Interviewer: The target is a NIPSNAP protein from Prolixibacteraceae, or possibly one domain of it: MNLNMRKFLFAFTLVLAFCLTSQAQEDHKASKFENVSYHNIVKIDFKPGTYSRVQEIMKIYMAAGESAGVKGPEVYWLMTGDYDVMFVWTMEGGTADLEWDWSPDDIKWWKALVDNLGSEDKAKELRKEWGSFILKATNEIARKQLN

The starting binder is a nanobody: QVQLVESGGGLVQAGDSLRLSCAASGRTFRLSADGWFRQALGKEREFVAVINWFLDFEYYTDSVKGRFTISRDNAKNTVYLQMNSLKPEDTAVYYCARSLLVSLDIDNMEKYFDYWGQGTQVTVSS

In silico complex, binder last:
């Protein structure tokens, strides 16, 4: 038997072995994604003529976050497309963070906002004003693959 | 799975008030938007009001501004519509609706709502 016949027989044997193993059912294990982070992504389009006031309110919101020691979203002012701004919150507790009504951080932030503005009524009025500027918004939940 | 059940409808006179309730069951997300829609006999369903606390968004169709107030009791997983100064034109079946992830477009509000209640009749006599 020459060398080419041995290579042919070896290759044929390997093909048969793969065919035999392919007839067995694959064992799958339940698993969750690992080395990932989850994010809430919000894009907002505001009413024309409100840009300066929107930015002023955002500074007030960020100052309350600093006072409370609460991490805020990443903010992207969008240069193209149908939306003005994109906010990216990292959900430190994963998707379970979606189940909070008021998270511990929300409570801290709200108290700081009230303190900085001087009353709860002023804080409520500011949030109502913010909401009045919104024409449309989108929300996405995203998984980021980490290294 | 979310289930929505409206209550509080009825027959009232023009100028009266009613408070509609929407009891939700199942999973609740902080990003959810809650809304009220209505459908008068022979007409298409129309948007009435929407609320989401995370975006701090409250919006009303023009015909109900100043008369209707949407609110939410998160502990009870219940949404309310306080309807004051009712008019015969407010006669309709009122539906509550929920979007699990807030996506809002003032010009196309119904598009983003996934769950709907069975409706409650409100009739306003002149």
């Amino acid at each position: 038997m020459n060398l080419n016949m041995r290579k042919f027989l070896f290759a044929f044997t390997l093909v048969l072995a793969f065919c035999l193993t392919s007839q067995a059912q694959e064992d799958h294990k339940a698993s969750k994604f690992e080395n990932v982070s989850y994010h809430n992504i919000v894009k907002i389009d505001f009413k024309p003529g409100t840009y300066s006031r929107v930015q002023e309110i955002m500074k007030i919101y960020m100052a309350a976050g600093e006072s409370a020691g609460v991490k805020g979203p990443e903010v992207y002012w969008l240069m193209t497309g149908d939306y003005d701004v994109m906010f990216v919150w990292t959900m430190e507790g994963g998707t379970a963070d979606l189940e909070w009504d008021w998270s511990p951080d929300d409570i801290k932030w709200w108290k700081a906002l009230v303190d900085n503005l001087g009353s709860e009524d002023k804080a409520k009025e500011l949030r109502k004003e913010w909401g009045s500027f919104i024409l449309k918004a989108t929300n996405e939940i995203a998984r980021k693959q980490l290294n | 799975q979310v289930q929505l059940v409206e209550s509080g409808g009825g027959l009232v006179q023009a100028g009266d008030s009613l408070r509609l309730s929407c009891a939700a069951s199942g999973r609740t997300f902080r990003l959810s938007a809650d809304g009220w829609f209505r459908q008068a006999l022979g007409k298409e369903r129309e948007f009435v009001a929407v609320i989401n606390w995370f975006l701090d968004f409250e919006y009303y169709t023009d015909s109900v501004k100043g008369r209707f107030t949407i609110s939410r009791d998160n502990a009870k997983n219940t949404v309310y519509l306080q309807m004051n100064s009712l008019k015969p034109e407010d006669t309709a079946v009122y539906y509550c609706a929920r979007s699990l992830l807030v996506s809002l477009d003032i010009d196309n509000m119904e598009k983003y709502f996934d769950y709907w209640g069975q409706g409650t009749q409100v009739t306003v006599s002149s």

Where do they meet?

Designer: On a surface of helices, strands and loops. The binder's CDR1 lies against target Leu98, CDR2 reaches target Trp89, Arg127 and Ile134, and CDR3 makes backbone hydrogen bonds along the target strand from Leu135 to Asn139. Numbering is sequential along each chain, with no antibody scheme. Every structure and binding effect here is computed, not measured.

Interviewer: Which way does binding move with Leu104Ile, in the binder's CDR3?

Designer: The prediction shows no real change. Both residues hydrogen-bond to target Ala137 backbone to backbone, which plausibly leaves room for a similar side chain. The starting design remains the parent, the best so far, on which each mutant is built.

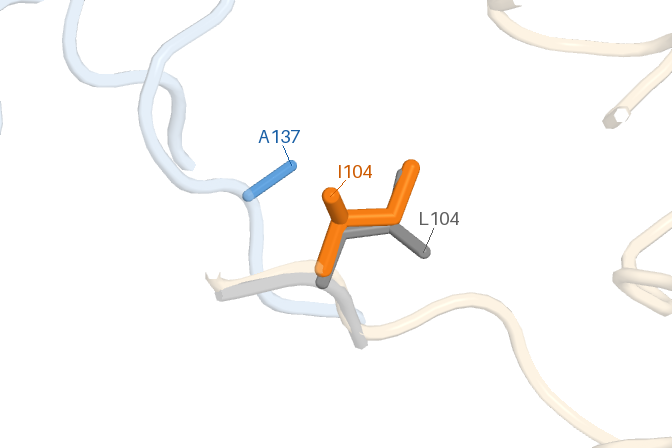
Leu104Ile beside target Ala137, with the old side chain gray, the new one orange and target residues blue. Only one of the repeated predictions is pictured each time, with dashes for its possible hydrogen bonds; some don't hold up in repeat predictions, and the text doesn't count them.

Interviewer: Does a mutant with Phe29Ser in CDR1 and Leu101Arg in CDR3 retain, exceed or fall short of the parent's binding?

Designer: It is predicted to fall short. In the parent, Phe29 rests on target Leu98 and Leu101 on target Ile141. The mutant has no reliable modelled placement. Losing hydrophobic contacts could explain that, but I can't divide the blame between the mutations.

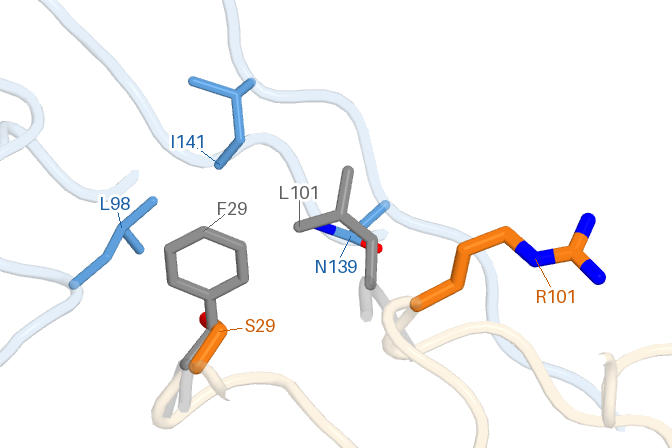
Phe29Ser and Leu101Arg, with target Leu98, Asn139 and Ile141.

Interviewer: Is Phe29Ile likely to reinforce the interaction?

Designer: No, it is likely left as is, and the parent stays. Isoleucine leans on target Leu98 just as phenylalanine does, suggesting that this contact can do without an aromatic ring.

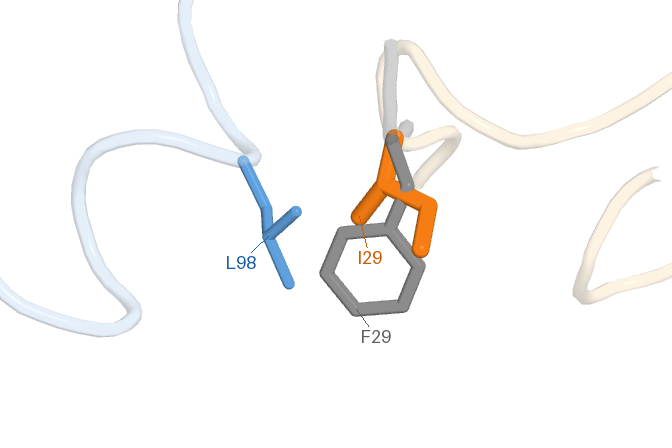
Phe29Ile next to target Leu98.

Interviewer: Does Leu101Asp favour or disfavour binding?

Designer: It disfavours predicted binding. Leucine covers target Ile141, whereas with aspartate the complex can't be placed with confidence. Both a positive and a negative replacement have now appeared in poorer mutants, so I infer that charge is unwelcome beside this hydrophobic residue.

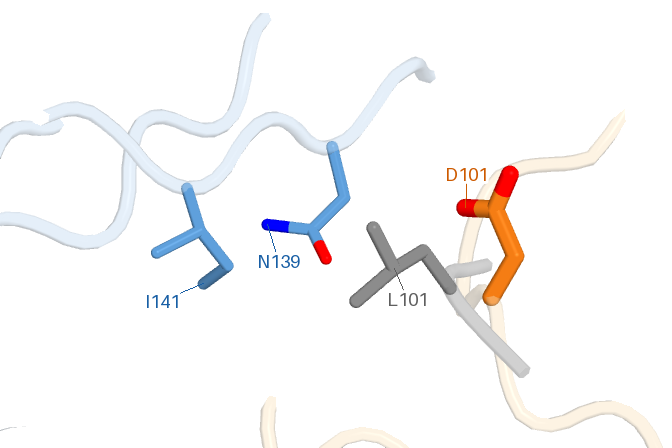
Leu101Asp, with target Asn139 and Ile141.

Interviewer: In which direction does Asp56Gly, in CDR2, take binding?

Designer: Upward: predicted binding improves. Aspartate lies against target Arg127, forms a salt bridge with it and hydrogen-bonds to the backbone of target Lys128. Glycine only grazes target Arg127, Trp130 and Gly131.

Elsewhere, binder Trp53 gains contact with target Trp109, and binder Phe29 with target Glu99. Binder Arg30 stops leaning on target Leu98 and gains a backbone hydrogen bond with target Trp100. Glycine's small size and flexibility may let the loops settle in a way that outweighs the salt bridge. This mutant becomes the parent.

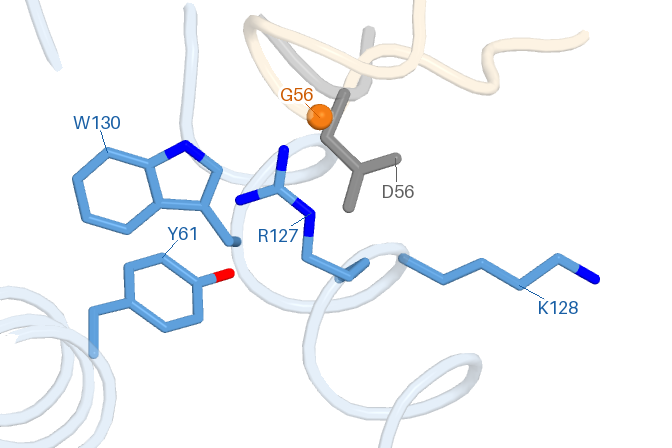
Asp56Gly, with target Arg127, Lys128 and Trp130.

Interviewer: How does Ser32Asp in CDR1, together with Val102Phe in CDR3, compare with that parent?

Designer: It falls short in the prediction. Neither serine nor aspartate at 32 touches the target consistently, and the backbone at 102 hydrogen-bonds to target Asn139 either way. The contacts explain nothing here, and this pair doesn't tell us which mutation is responsible.

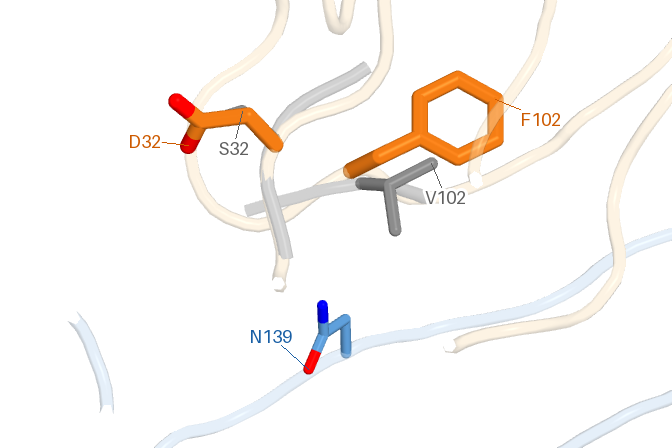
Ser32Asp and Val102Phe, with target Asn139.

Interviewer: Would Leu55Tyr, in CDR2, strengthen the interaction?

Designer: No, it likely undermines it. Tyrosine keeps leucine's contact with target Val42 and its backbone hydrogen bond to target Trp130. It also hydrogen-bonds to target Asn40 and Asn139 and presses against target Trp89 and Asn139. However, binder Lys65 now sits near target Lys47, bringing like charges together. That repulsion, or the cost of fitting a larger polar ring, may cancel the gains.

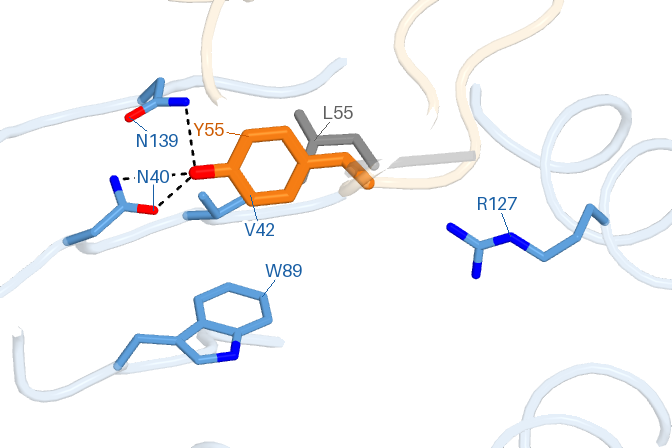
Leu55Tyr among target Asn40, Val42, Trp89 and Asn139.

Interviewer: Is its neighbour Phe54Leu favourable or unfavourable?

Designer: Unfavourable, as modelled. The backbone hydrogen bond to target Arg127 survives, but leucine loses phenylalanine's contact with target Trp89. The larger, flat ring probably meets the tryptophan in a way leucine cannot.

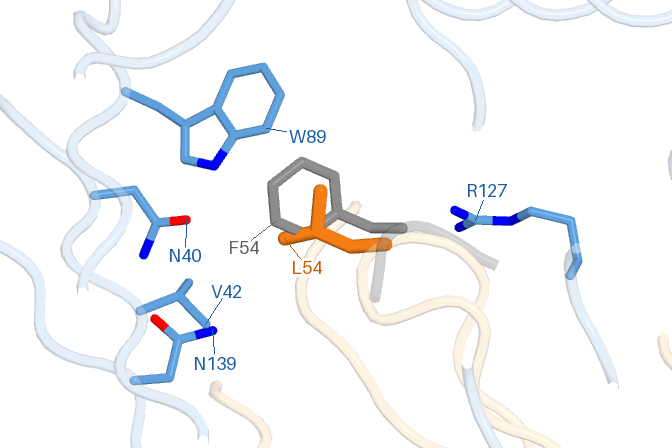
Phe54Leu, with target Val42, Trp89 and Arg127.

Interviewer: Where does binding go with Thr28Trp in CDR1 plus Leu104Lys?

Designer: Predicted binding deteriorates sharply. In the parent, Thr28 just brushes target Leu98 and Glu99, while Leu104 lies against target Ile134 and bonds to the backbone of target Ala137. The mutant finds no dependable binding position. Bulk at 28, charge at the otherwise hydrophobic 104, or both could be the cause.

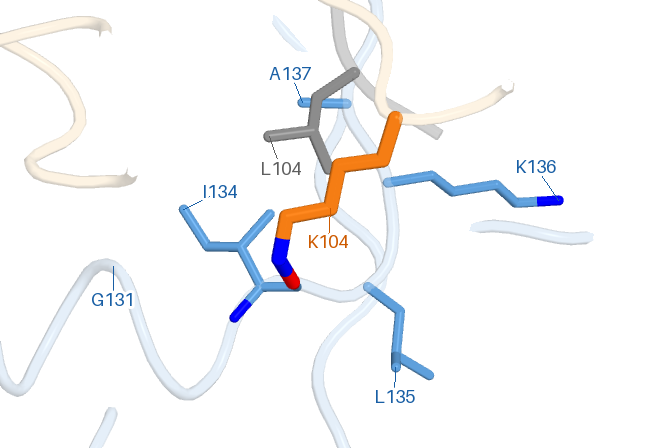
Leu104Lys beside target Ile134, Lys136 and Ala137.

Interviewer: Does Leu31Asn, in CDR1, match the parent, surpass it or trail it?

Designer: It is expected to retain about the same binding. Leucine nestles against target Asn40 and Leu98, and asparagine exchanges those contacts for a hydrogen bond to Asn40. With polar and nonpolar partners both available, the trade seems even. We keep leucine.

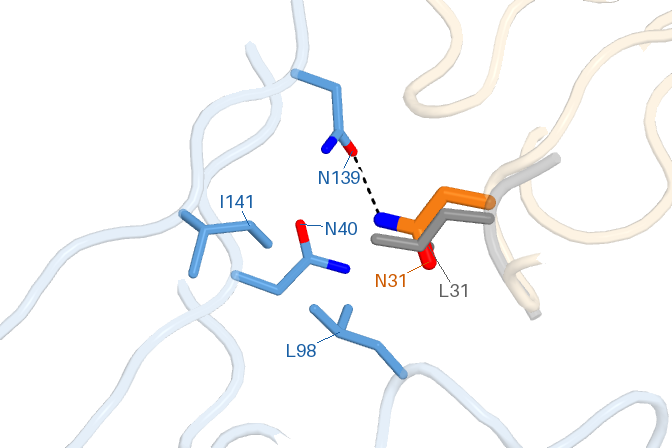
Leu31Asn, with target Asn40 and Leu98.

Interviewer: Is Phe57Leu, in CDR2, likely to reinforce the interaction?

Designer: Yes, likely reinforced, and this mutant is the new parent. Phenylalanine rests on target Ile134, while leucine only skims that residue and target Gly131. Binder Trp53 also loses contact with target Trp110. These losses don't explain the gain, though a smaller side chain might fit more easily here.

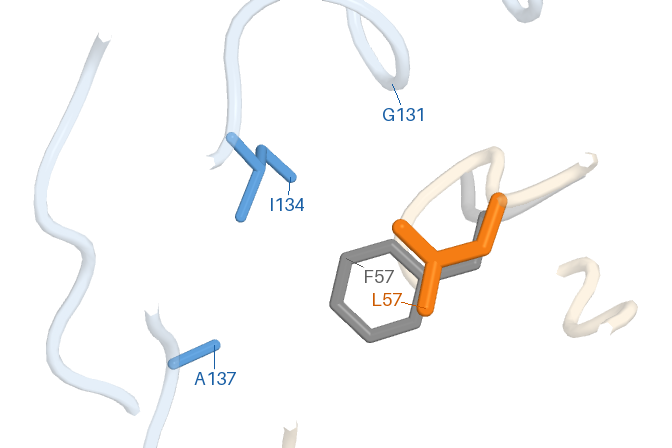
Phe57Leu near target Gly131 and Ile134.

Interviewer: Does Val102Phe, without Ser32Asp, favour binding to the target?

Designer: It is predicted to disfavour it. Valine's backbone hydrogen bond to target Asn139 gives way to a faint contact. Binder Leu101 also comes off Asn139, although binder Leu57 settles onto target Gly131. The ring may be too bulky for this stretch of CDR3.

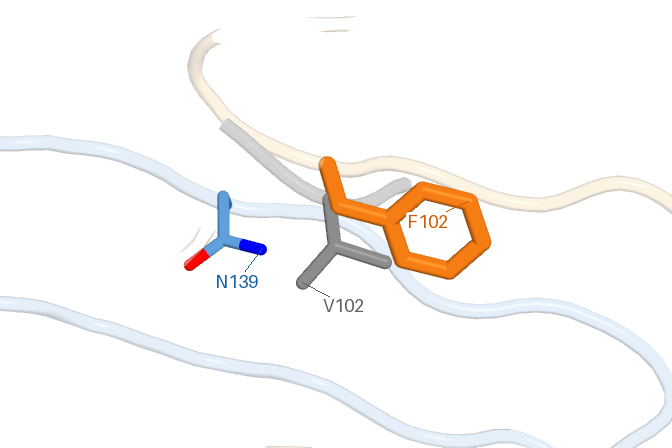
Val102Phe next to target Asn139.

Interviewer: What direction does binding take with Trp53Met, in CDR2?

Designer: Steeply downward, in the prediction. Tryptophan spans target Trp102, Asp106 and Trp109. Methionine reaches only Trp102, while keeping the backbone hydrogen bond to target Arg127. Binder Val102 also loses its hydrogen bond to target Asn139. Hydrophobicity alone seems insufficient where a broad ring can cover so much surface.

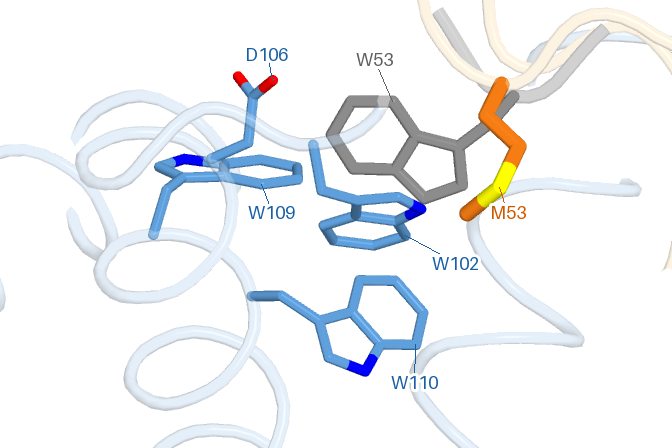
Trp53Met, with target Trp102, Asp106, Trp109 and Trp110.

Interviewer: How does Phe29Met combined with Leu104Ile stand against the parent?

Designer: It exceeds the parent's predicted binding, so both mutations carry forward. Methionine keeps the contact with target Leu98 but gives up target Glu99. At 104, packing shifts from target Ile134 to Lys136 and Ala137, with the backbone bond to Ala137 intact. Binder Leu31 loses touch with target Asn40.

A closer fit along the strand is plausible. But Leu104Ile alone makes no difference in the starting design, and Phe29Met has no separate test, so the credit belongs to the pair.

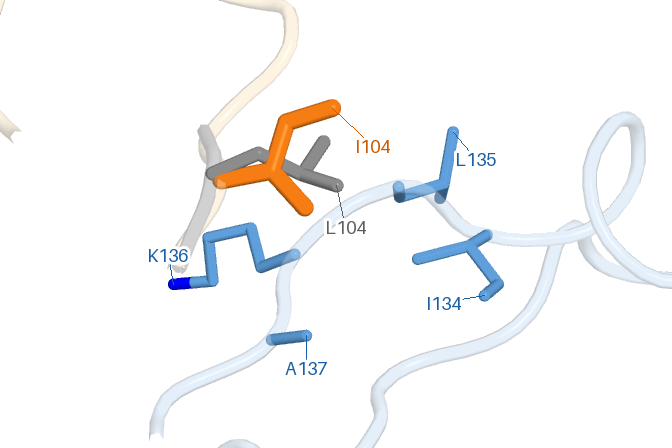
Leu104Ile along target Ile134, Leu135, Lys136 and Ala137.

Interviewer: Would Trp53Glu with Leu101Phe reinforce the interaction?

Designer: No, it is likely to be badly undermined. Glutamate keeps the backbone bond to target Arg127, but loses tryptophan's contacts with target Trp102, Asp106 and Trp109 and brings negative charge near target Asp101. Phenylalanine at binder position 101 holds on to target Asn139 but misses Ile141.

In CDR1, Met29 leaves target Leu98 and Arg30 stops resting on target Trp100, though Arg27 gains a hydrogen bond to the backbone of target Glu99. Given Trp53Met, losing the tryptophan is a reasonable suspect, but both mutations may contribute.

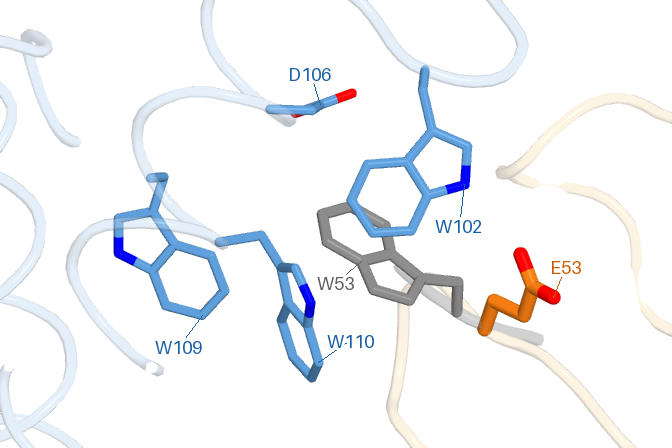
Trp53Glu, with target Trp102, Asp106, Trp109 and Trp110.

Interviewer: On the present parent, does Val102Phe favour or disfavour binding?

Designer: It strongly disfavours computed binding. Here valine scarcely reaches target Asn139, and it is phenylalanine that makes the backbone hydrogen bond. Binder Arg30 also gains a backbone bond with target Leu98, and binder Leu31 regains target Asn40. Every mutant with Phe102 does worse whether its bond to Asn139 is kept, lost or gained, so that bond can't be the explanation. Bulk straining the loop remains a guess.

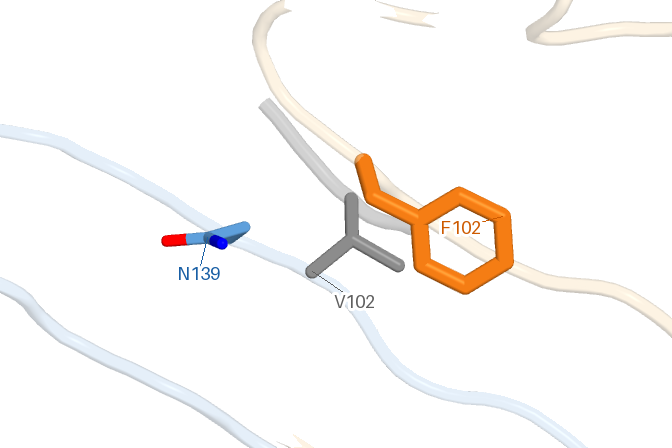
Val102Phe beside target Asn139.

Interviewer: Which way does Met109Pro, in CDR3, shift binding?

Designer: Downward: predicted binding deteriorates. Neither residue has a lasting contact with the target, so any effect is presumably indirect. Proline restricts the backbone and removes its amide hydrogen, which could alter the shape of CDR3.

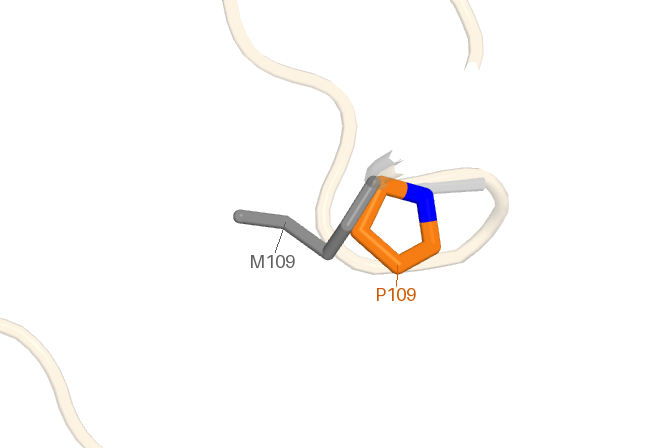
Met109Pro, with no target residue close enough to be drawn.

Interviewer: So which design is best overall?

Designer: The one carrying Phe29Met, Asp56Gly, Phe57Leu and Leu104Ile. Its predicted binding is far better than the starting design's, and its interface is modelled with confidence. Its sequence is: QVQLVESGGGLVQAGDSLRLSCAASGRTMRLSADGWFRQALGKEREFVAVINWFLGLEYYTDSVKGRFTISRDNAKNTVYLQMNSLKPEDTAVYYCARSLLVSIDIDNMEKYFDYWGQGTQVTVSS

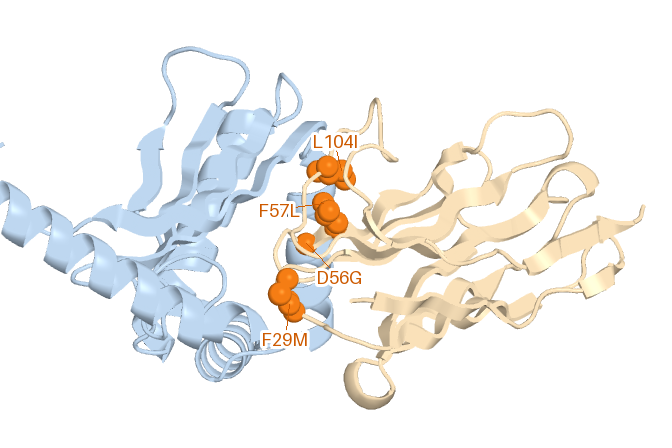
The final complex, with the target pale blue, the binder pale orange and the side chains that differ from the start as orange spheres.

Interviewer: What does this target want from a binder?

Designer: The predictions favour large aromatic residues at the start of this CDR2 stretch: Trp53 across target Trp102, Asp106 and Trp109, and Phe54 against target Val42 and Trp89. Just beyond, they prefer less bulk, with leucine over tyrosine at 55, glycine at 56 and leucine at 57.

In CDR3 they favour aliphatic side chains along the target's strand: Leu101 on target Asn139 and Ile141, a compact valine at 102, and Ile104 and Ile106 making backbone bonds to target Ala137 and Leu135. In CDR1, a hydrophobic residue at 29 covers target Leu98, while 31 tolerates leucine or asparagine.

Polar contacts complete the modelled interface, though no mutant tests them directly. Binder Arg30 and Glu58 form salt bridges with target Asp106 and Lys128, respectively. Binder Tyr59 hydrogen-bonds to the backbone of target Gly131 and Ile134, Ser103 to that of target Asn139, and framework Asn74 to target Asp101.

The predictions argue against giving up the rings at binder positions 53 and 54, and against charge at 101, phenylalanine at 102 and proline at 109. They also caution against choosing a residue just because it adds contacts, since here a mutant can gain hydrogen bonds and fare worse, or surrender a salt bridge and fare better.